Mutating a nanobody against a Parabacteroides winged helix-turn-helix protein

The target is a winged helix-turn-helix domain-containing protein from Parabacteroides.

Target sequence: MTKGTIGLNAGTIRNLLLDGGCWSLEELKKATSLCEADLWSAIGWLARENMIQITSAKSQIAFCPGMNFSY

Starting nanobody, numbered sequentially: EVQLVESGGGLVQAGGSLRLSCAASGSISGVLGMGWYRQAPGKQRVVVASIYSGGLIRYSNSVKGRFTISRDNAKNTVYLQMNSLKPEDTAVYYCWLYDISNDRYWGQGTQVTVSS

Predicted complex (target, then binder):
Amino acid sequence: MTKGTIGLNAGTIRNLLLDGGCWSLEELKKATSLCEADLWSAIGWLARENMIQITSAKSQIAFCPGMNFSY
Amino acid sequence: EVQLVESGGGLVQAGGSLRLSCAASGSISGVLGMGWYRQAPGKQRVVVASIYSGGLIRYSNSVKGRFTISRDNAKNTVYLQMNSLKPEDTAVYYCWLYDISNDRYWGQGTQVTVSS
Repeated sequence: MTKGTIGLNAGTIRNLLLDGGCWSLEELKKATSLCEADLWSAIGWLARENMIQITSAKSQIAFCPGMNFSY
Repeated sequence: EVQLVESGGGLVQAGGSLRLSCAASGSISGVLGMGWYRQAPGKQRVVVASIYSGGLIRYSNSVKGRFTISRDNAKNTVYLQMNSLKPEDTAVYYCWLYDISNDRYWGQGTQVTVSS
């Protein structure tokens, strides 16, 4: 897994967030067919840039558009 | 490249039903997802339903339980069955396709008008 692949996967997740909603890890897996390692590395990229926010409710993690997200 | 052709829009009374279709053609490298958004006059566009290659389906809360998205993979066609239509569903409905290269494609739109 390279920096280029992480960036491409981040772009994919970012584009899924264009619907304005929050996603679970399982939903991201189903939509992208990516393994958890590839998802988490891309999520880390997006979180560093504040493009995604990671929230927790009822012990469930959700991935939502972050403060820097642009539509 | 990729072309999306929509059909099925029209005028319908409140409580009625419509079925929209969208066929994709052209050089499709791989489909991540297809779906529908709508835009009413003077309003922001809103995603109403999406279906992804892994089987995931998402609906906006405003249509959940009334609209059903489905896909015919053999025809690269997505459908939106719209039941229990309300006047607030009046909008231009656009089909979209999202490929694995992060390119997005849009149809030209089909008008849905729901009268009371």

All structures here are computed models, and the binding outcomes are predicted from them rather than measured.

Trial 1 makes Gly55Asp in the binder's CDR2, where the glycine only grazes target Lys30. Predicted binding is essentially unchanged, and the starting design remains the reference. Asp55 finds no lasting partner, although binder Leu32 settles against target Thr12 and Leu16, and binder Ser53 against target Ala31. The acid is probably tolerated because it lies at the rim of the interface.

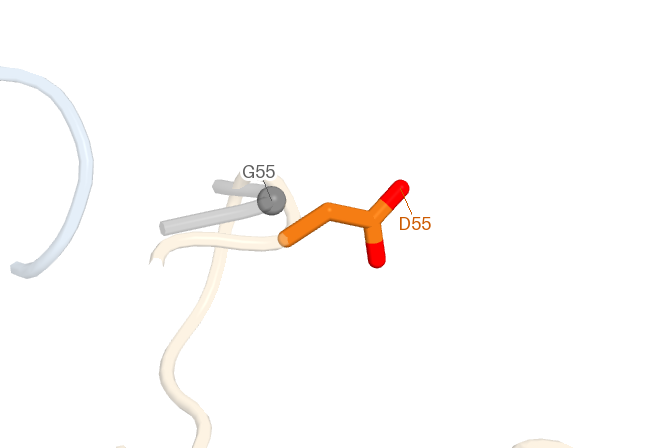
Gly55Asp, with the old residue gray and the new one orange; target residues, blue in close-ups, are too distant to be drawn here. Here and below, any dashes link polar atoms that lie close in one sampled model; the discussion ignores those that don't recur across predictions.

Trial 2 pairs Ser53Leu in CDR2 with Ile100Thr in CDR3, replacing residues that have no steady hold on the target. The complex is predicted to be about as stable as before, so the reference stays. Leu53 brushes target Ala31 and Ser33, and Thr100 stays free. Binder Asn102 gains contacts with target Leu8 and Thr12, perhaps offset by binder Arg104 approaching the like charge of target Arg14.

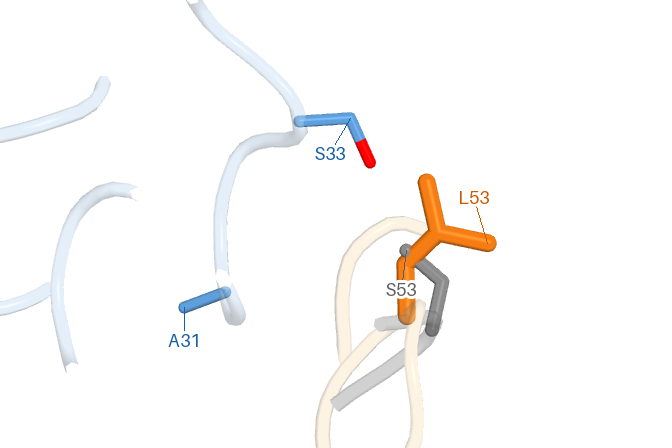
Ser53Leu beside target Ala31 and Ser33.

Trial 3 combines Leu32Ile, Tyr52Asp, Leu56Gln and Arg58Glu. Binder Leu32, in CDR1, only skims the target. In CDR2, Tyr52 rests on target Leu16, Trp23 and Ala31, and Leu56 on target Trp23, Glu27 and Lys30. Arg58 forms salt bridges with target Asp19 and Glu27, hydrogen-bonds to the Cys22 backbone and lies against Trp23. The set is predicted to destabilize the complex severely and is dropped. No reliable binding mode emerges, plausibly because acids now face an acidic and hydrophobic patch.

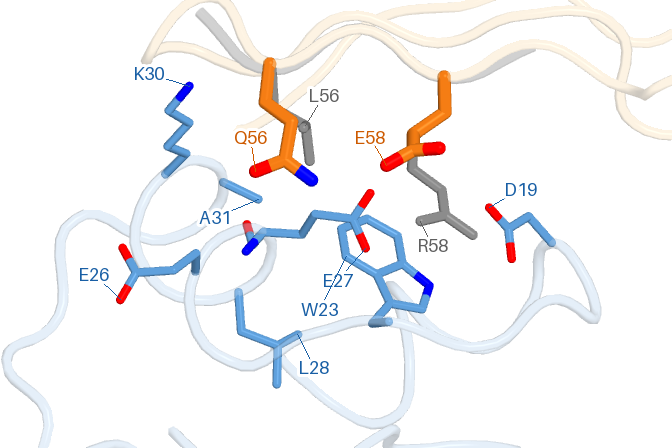
Arg58Glu and Leu56Gln overlaid on the reference pose, near target Asp19, Trp23, Glu27 and Lys30.

Trial 4 introduces Gly54Tyr, Gly55Ala, Leu56Ile and Tyr98Glu. The glycines lightly touch target Lys30, Leu56 covers target Trp23, Glu27 and Lys30, and Tyr98 in CDR3 leans on and hydrogen-bonds to target Asn15. These mutations are predicted to diminish binding greatly, and none is kept. The nanobody cannot be placed with confidence. Replacing flexible glycines may strain CDR2, but the other changes could matter as much.

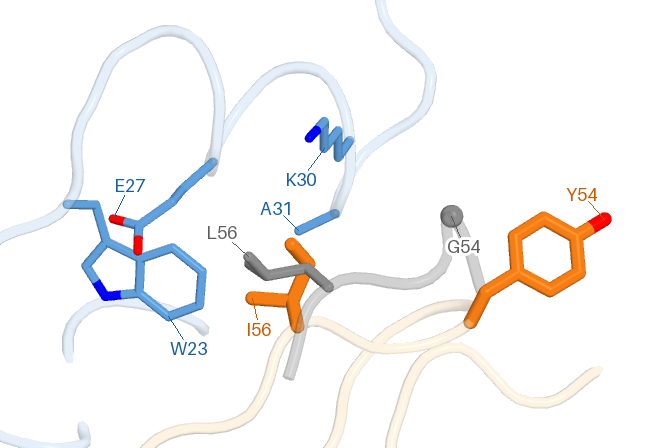
Leu56Ile and Gly54Tyr with target Trp23, Glu27, Lys30 and Ala31.

Trial 5 tests Arg58Glu with Tyr98Asn, changing the arginine that bridges target Asp19 and Glu27 and the tyrosine on target Asn15. A large destabilization is predicted, and the reference stands. The model settles on no dependable arrangement. Repulsion between Glu58 and the target's acids is a likely cause, though Tyr98Asn may contribute.

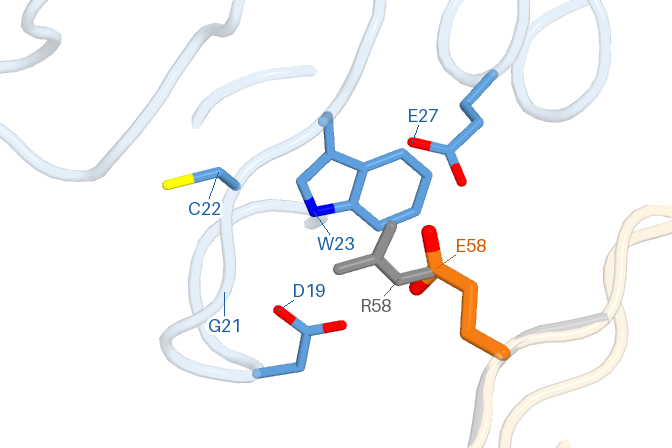
Arg58Glu overlaid on the reference pose, with target Asp19, Cys22, Trp23 and Glu27.

Trial 6 makes Leu32Phe, Tyr52Ser, Arg58Ile and Tyr98Leu. Binder Leu32 has only glancing contacts, Tyr52 and Arg58 both lie against target Trp23, and Tyr98 engages target Asn15. The combination is predicted to diminish binding and is set aside. Its placement is uncertain, but serine probably cannot cover the surface the ring did, and isoleucine has no charge to offer the target's acids.

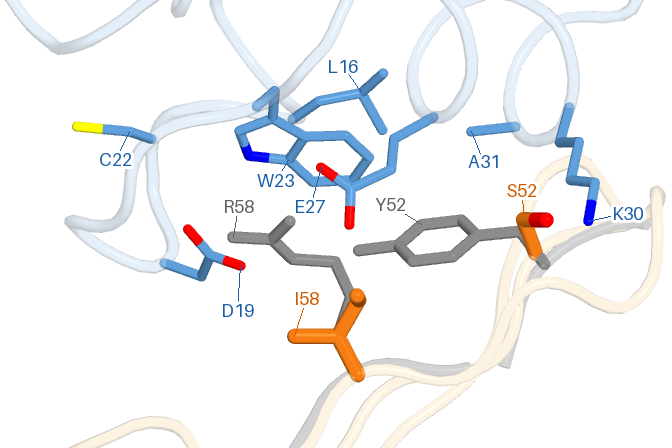
Arg58Ile and Tyr52Ser superposed on the reference pose, among target Leu16, Asp19, Trp23 and Glu27.

Trial 7 makes Asp103Asn alone, at a CDR3 position with no persistent target contact. The mutation is predicted to stabilize the complex, and this variant becomes the reference. Asn103 also stays off the target, but binder Tyr98 now hydrogen-bonds to the backbone of target Asn15, and binder Asn102 to the backbone of target Leu8 and Thr12. Removing the charge may help indirectly, by letting CDR3 sit better along this helix.

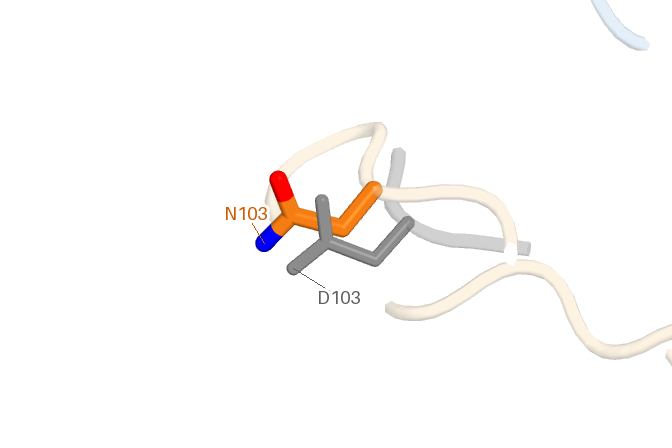
Asp103Asn, with no target residue near enough to draw.

Trial 8 joins Tyr52Pro and Arg58Leu. The tyrosine covers target Leu16, Trp23 and Ala31, and the arginine pairs with target Asp19 and Glu27. Binding is predicted to diminish sharply, so neither carries forward. No convincing complex forms in the model. Leucine cannot make salt bridges, and proline may distort CDR2 as well as removing aromatic packing.

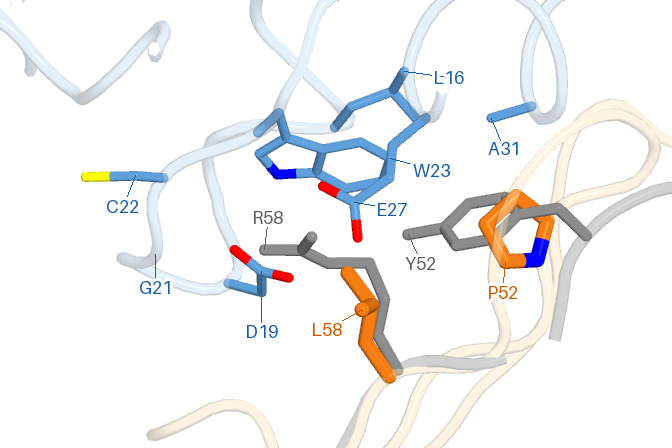
Arg58Leu and Tyr52Pro overlaid on the reference pose, with target Leu16, Asp19, Trp23 and Glu27.

Trial 9 brings together Leu56His and Tyr98Leu. Leu56 sits on target Trp23, Glu27 and Lys30, while Tyr98 touches target Asn15 and bonds to its backbone. The pair is predicted to boost binding greatly and enters the reference. His56 keeps the leucine's partners and adds target Ala31. Leu98 still meets target Asn15, without the hydrogen bond, and binder Asn102 loses its bond to the backbone of target Thr12. A flat, polar ring may suit the mixed aromatic and charged surface under His56, although neither mutation is tested alone.

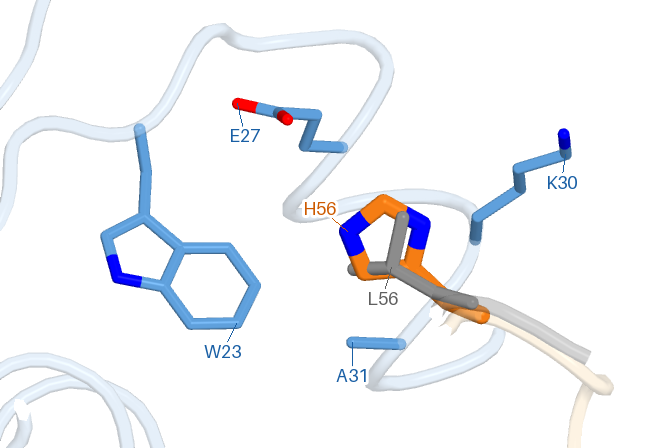
Leu56His with target Trp23, Glu27, Lys30 and Ala31.

Trial 10 applies Leu32Ile, Tyr52Phe, Asn102Phe and Arg104Lys. Binder Leu32 touches target Thr12, and Tyr52 the patch around target Trp23. In CDR3, Asn102 hydrogen-bonds to target Leu8 and Thr12, and Arg104 lies along target Asn15 and Leu18. Together they are predicted to destabilize the complex strongly and are discarded. There is no trustworthy pose to inspect. Asn102Phe is the least conservative change, trading a hydrogen-bonding amide for a bulky ring, but its effect is not isolated.

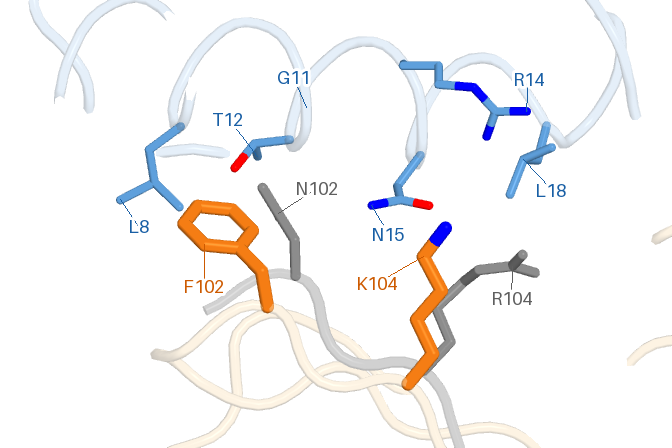
Asn102Phe and Arg104Lys superposed on the reference pose, along target Leu8, Thr12, Asn15 and Leu18.

Trial 11 makes Ser53Leu and Gly54Asn in CDR2, where the serine has no regular partner and the glycine grazes target Lys30. The pair is predicted to diminish binding, leaving the reference in place. Asn54 hydrogen-bonds to target Ser33 and the Lys30 backbone, while Leu53 only skims target Ala31, Thr32 and Ser33. Binder Tyr52 and Arg104 gain hydrogen bonds to target Asp19 and Asn15, respectively. However, binder Leu32 loses its packing against target Thr12, as does Asn102 against target Gly11, which may outweigh the gains.

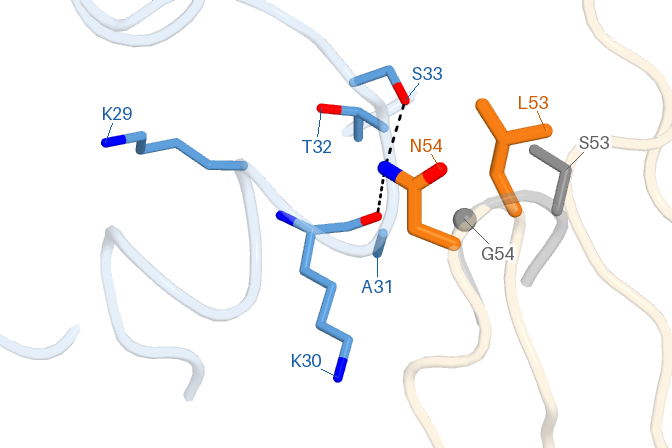
Gly54Asn and Ser53Leu beside target Lys30, Ala31, Thr32 and Ser33.

Trial 12 repeats Ser53Leu and Gly54Asn and adds Gly55Asp and Ile100Thr. Ser53 and Gly55 have no steady contacts, Gly54 brushes target Lys30, and Ile100 brushes target Leu8. This set is predicted to stabilize the complex, and all four mutations join the reference. Leu53 now nestles against target Ala31 and Thr32, with a backbone-to-backbone hydrogen bond to Ala31. Asn54 bonds as in trial 11, without the packing losses elsewhere. Asp55 and Thr100 hardly reach the target, so their contacts do not explain the reversal; one or both may help the loops seat.

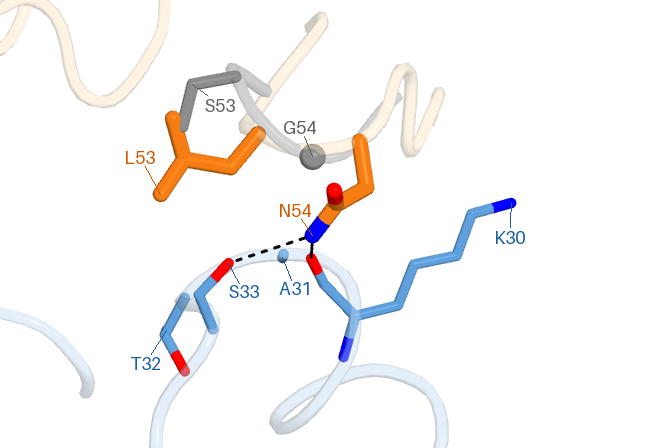
Ser53Leu and Gly54Asn with target Lys30, Ala31, Thr32 and Ser33.

Trial 13 makes Tyr52Gly, at the residue lying over target Leu16, Trp23 and Ala31. This single mutation is predicted to diminish binding drastically, and tyrosine stays. The binder no longer has a well-defined position. The ring probably serves as a hydrophobic anchor, which glycine, lacking a side chain, cannot replace.

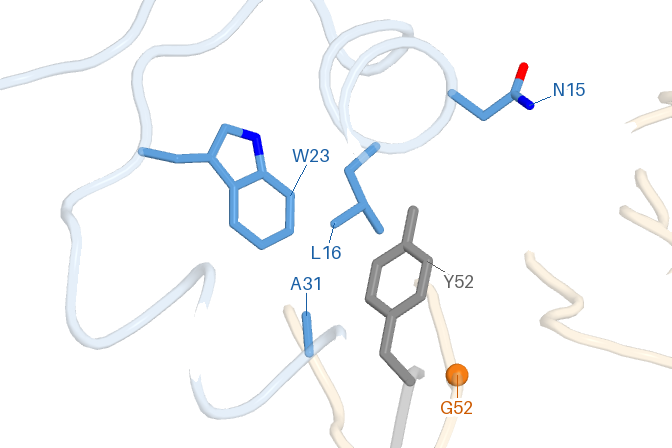
Tyr52Gly with target Asn15, Leu16, Trp23 and Ala31.

Trial 14 tests Leu32Gln and Leu53Val. Binder Leu32 rests on target Thr12, and Leu53 on target Ala31 and Thr32. The prediction is a much less stable complex, so both leucines remain. Gln32 still touches target Thr12 and hydrogen-bonds to the Ala31 backbone, while Val53 keeps the packing but loses its own backbone bond to target Ala31. That loss, the shorter branched side chain or the cost of burying a polar amide could be responsible.

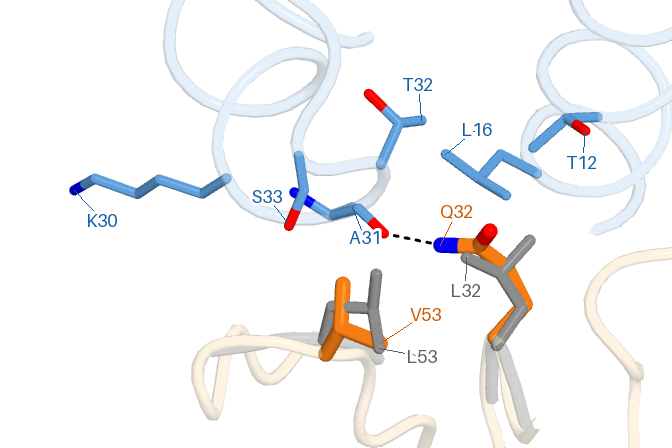
Leu53Val and Leu32Gln near target Thr12, Leu16, Ala31 and Thr32.

Trial 15 combines Tyr52Arg, Thr100Leu, Ser101Arg and Asn102Asp. Tyr52 covers the patch around target Trp23, Thr100 and Ser101 just reach target Leu8, and Asn102 fits against target Gly11 while bonding to Leu8 and Thr12. The mutations are predicted to destabilize the complex greatly and are not retained. The binding geometry is unresolved. Arginine may suit the hydrophobic patch poorly, and an aspartate side chain cannot donate hydrogen bonds as asparagine does.

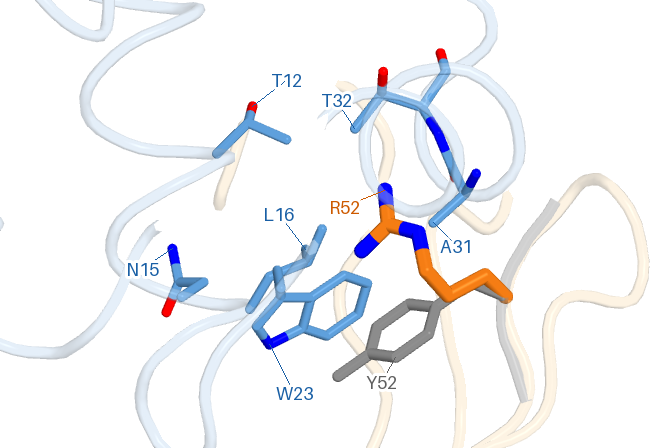
Tyr52Arg overlaid on the reference pose, with target Asn15, Leu16, Trp23 and Ala31.

Trial 16 makes Arg58Tyr alone. The arginine pairs with target Asp19 and Glu27 and also contacts Cys22 and Trp23. A steep loss of binding is predicted, and the reference holds. Tyr58 only leans on target Gly20, and binder Trp96 picks up target Asp19. This packing apparently cannot make up for the lost salt bridges and backbone hydrogen bond.

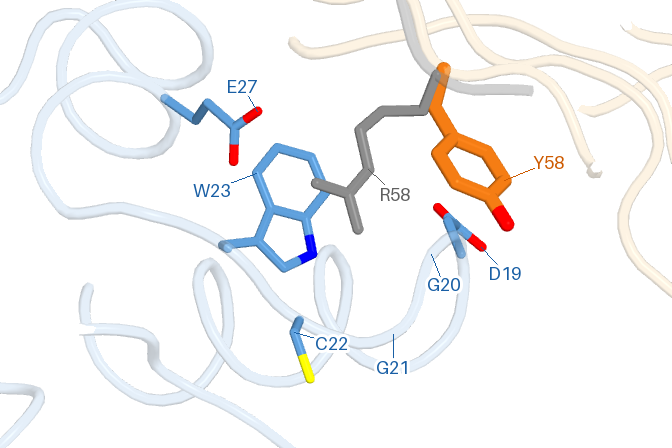
Arg58Tyr among target Asp19, Gly20, Cys22, Trp23 and Glu27.

Trial 17 pairs Asp55Val with Arg104Thr. Asp55 is in faint contact with target Lys30, and Arg104 lies against target Leu18. The pair is predicted to destabilize the complex heavily and is dropped. No clear docking emerges. Threonine may be too short to reach target Leu18, or valine may strain CDR2, but such modest contacts do not fully explain the size of the loss.

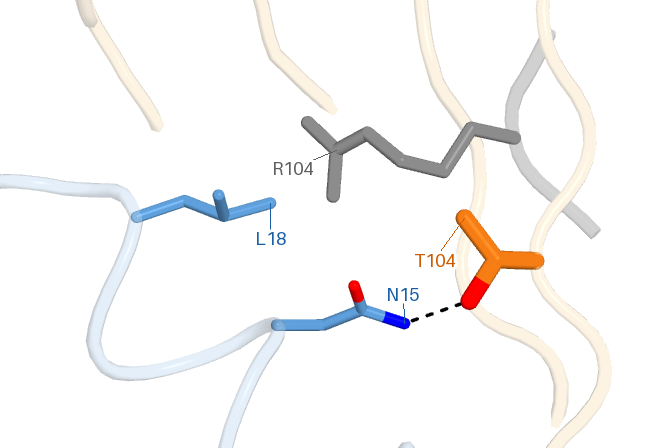
Arg104Thr beside target Asn15 and Leu18.

Trial 18 makes Asn54Asp, where the asparagine rests on target Lys30 and hydrogen-bonds to its backbone and to target Ser33. The mutation is predicted to diminish binding severely, and asparagine is kept. The variant has no reliable placement. Because the side chains are nearly identical in shape, the likely cause is exchanging a hydrogen-bond donor for a negative charge, close to a target backbone carbonyl and binder Asp55.

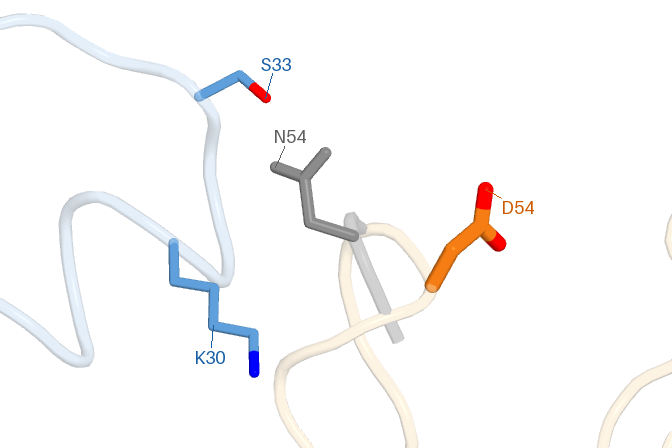
Asn54Asp superposed on the reference pose, with target Lys30 and Ser33.

The best design overall is the reference from trial 12, which is predicted to bind far better than the starting nanobody and has a confidently modeled interface. It carries Ser53Leu, Gly54Asn, Gly55Asp, Leu56His, Tyr98Leu, Ile100Thr and Asp103Asn.

Final sequence: EVQLVESGGGLVQAGGSLRLSCAASGSISGVLGMGWYRQAPGKQRVVVASIYLNDHIRYSNSVKGRFTISRDNAKNTVYLQMNSLKPEDTAVYYCWLLDTSNNRYWGQGTQVTVSS

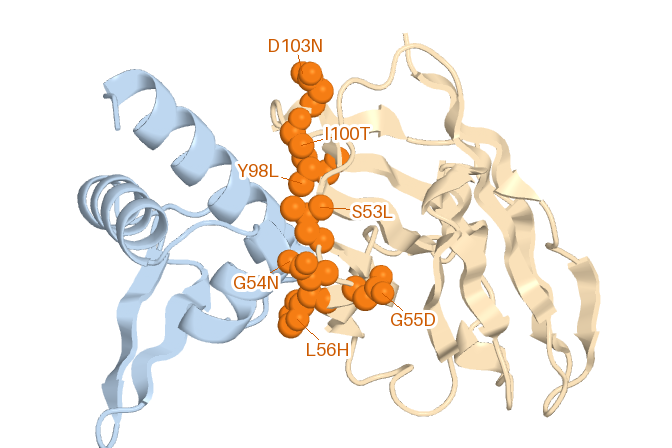
The whole final complex, with the target pale blue, the binder pale orange and the side chains that differ from the start as orange spheres.

The predictions favor a binder anchored through CDR2. They call for tyrosine at position 52, over target Leu16, Trp23 and Ala31, and arginine at 58, between target Asp19 and Glu27. At 54 they prefer a neutral amide that can bond to target Lys30 and Ser33. A single substitution at each of these positions greatly diminishes predicted binding. Histidine at 56 and leucine at 53 extend the packing, though both are supported only in combination with other mutations.

Along the target helix from Leu8 to Asp19, the models favor leucines at binder positions 32 and 98, a hydrogen-bonding asparagine at 102 and a long arginine at 104, again on evidence from grouped mutations. Residues with little or no contact also count: neutral asparagine is preferred to aspartate at 103, and Leu53 with Asn54 helps only in the variant that also carries Asp55 and Thr100. The predictions argue against removing the ring at 52, losing or reversing the charge at 58, and placing an acid at 54.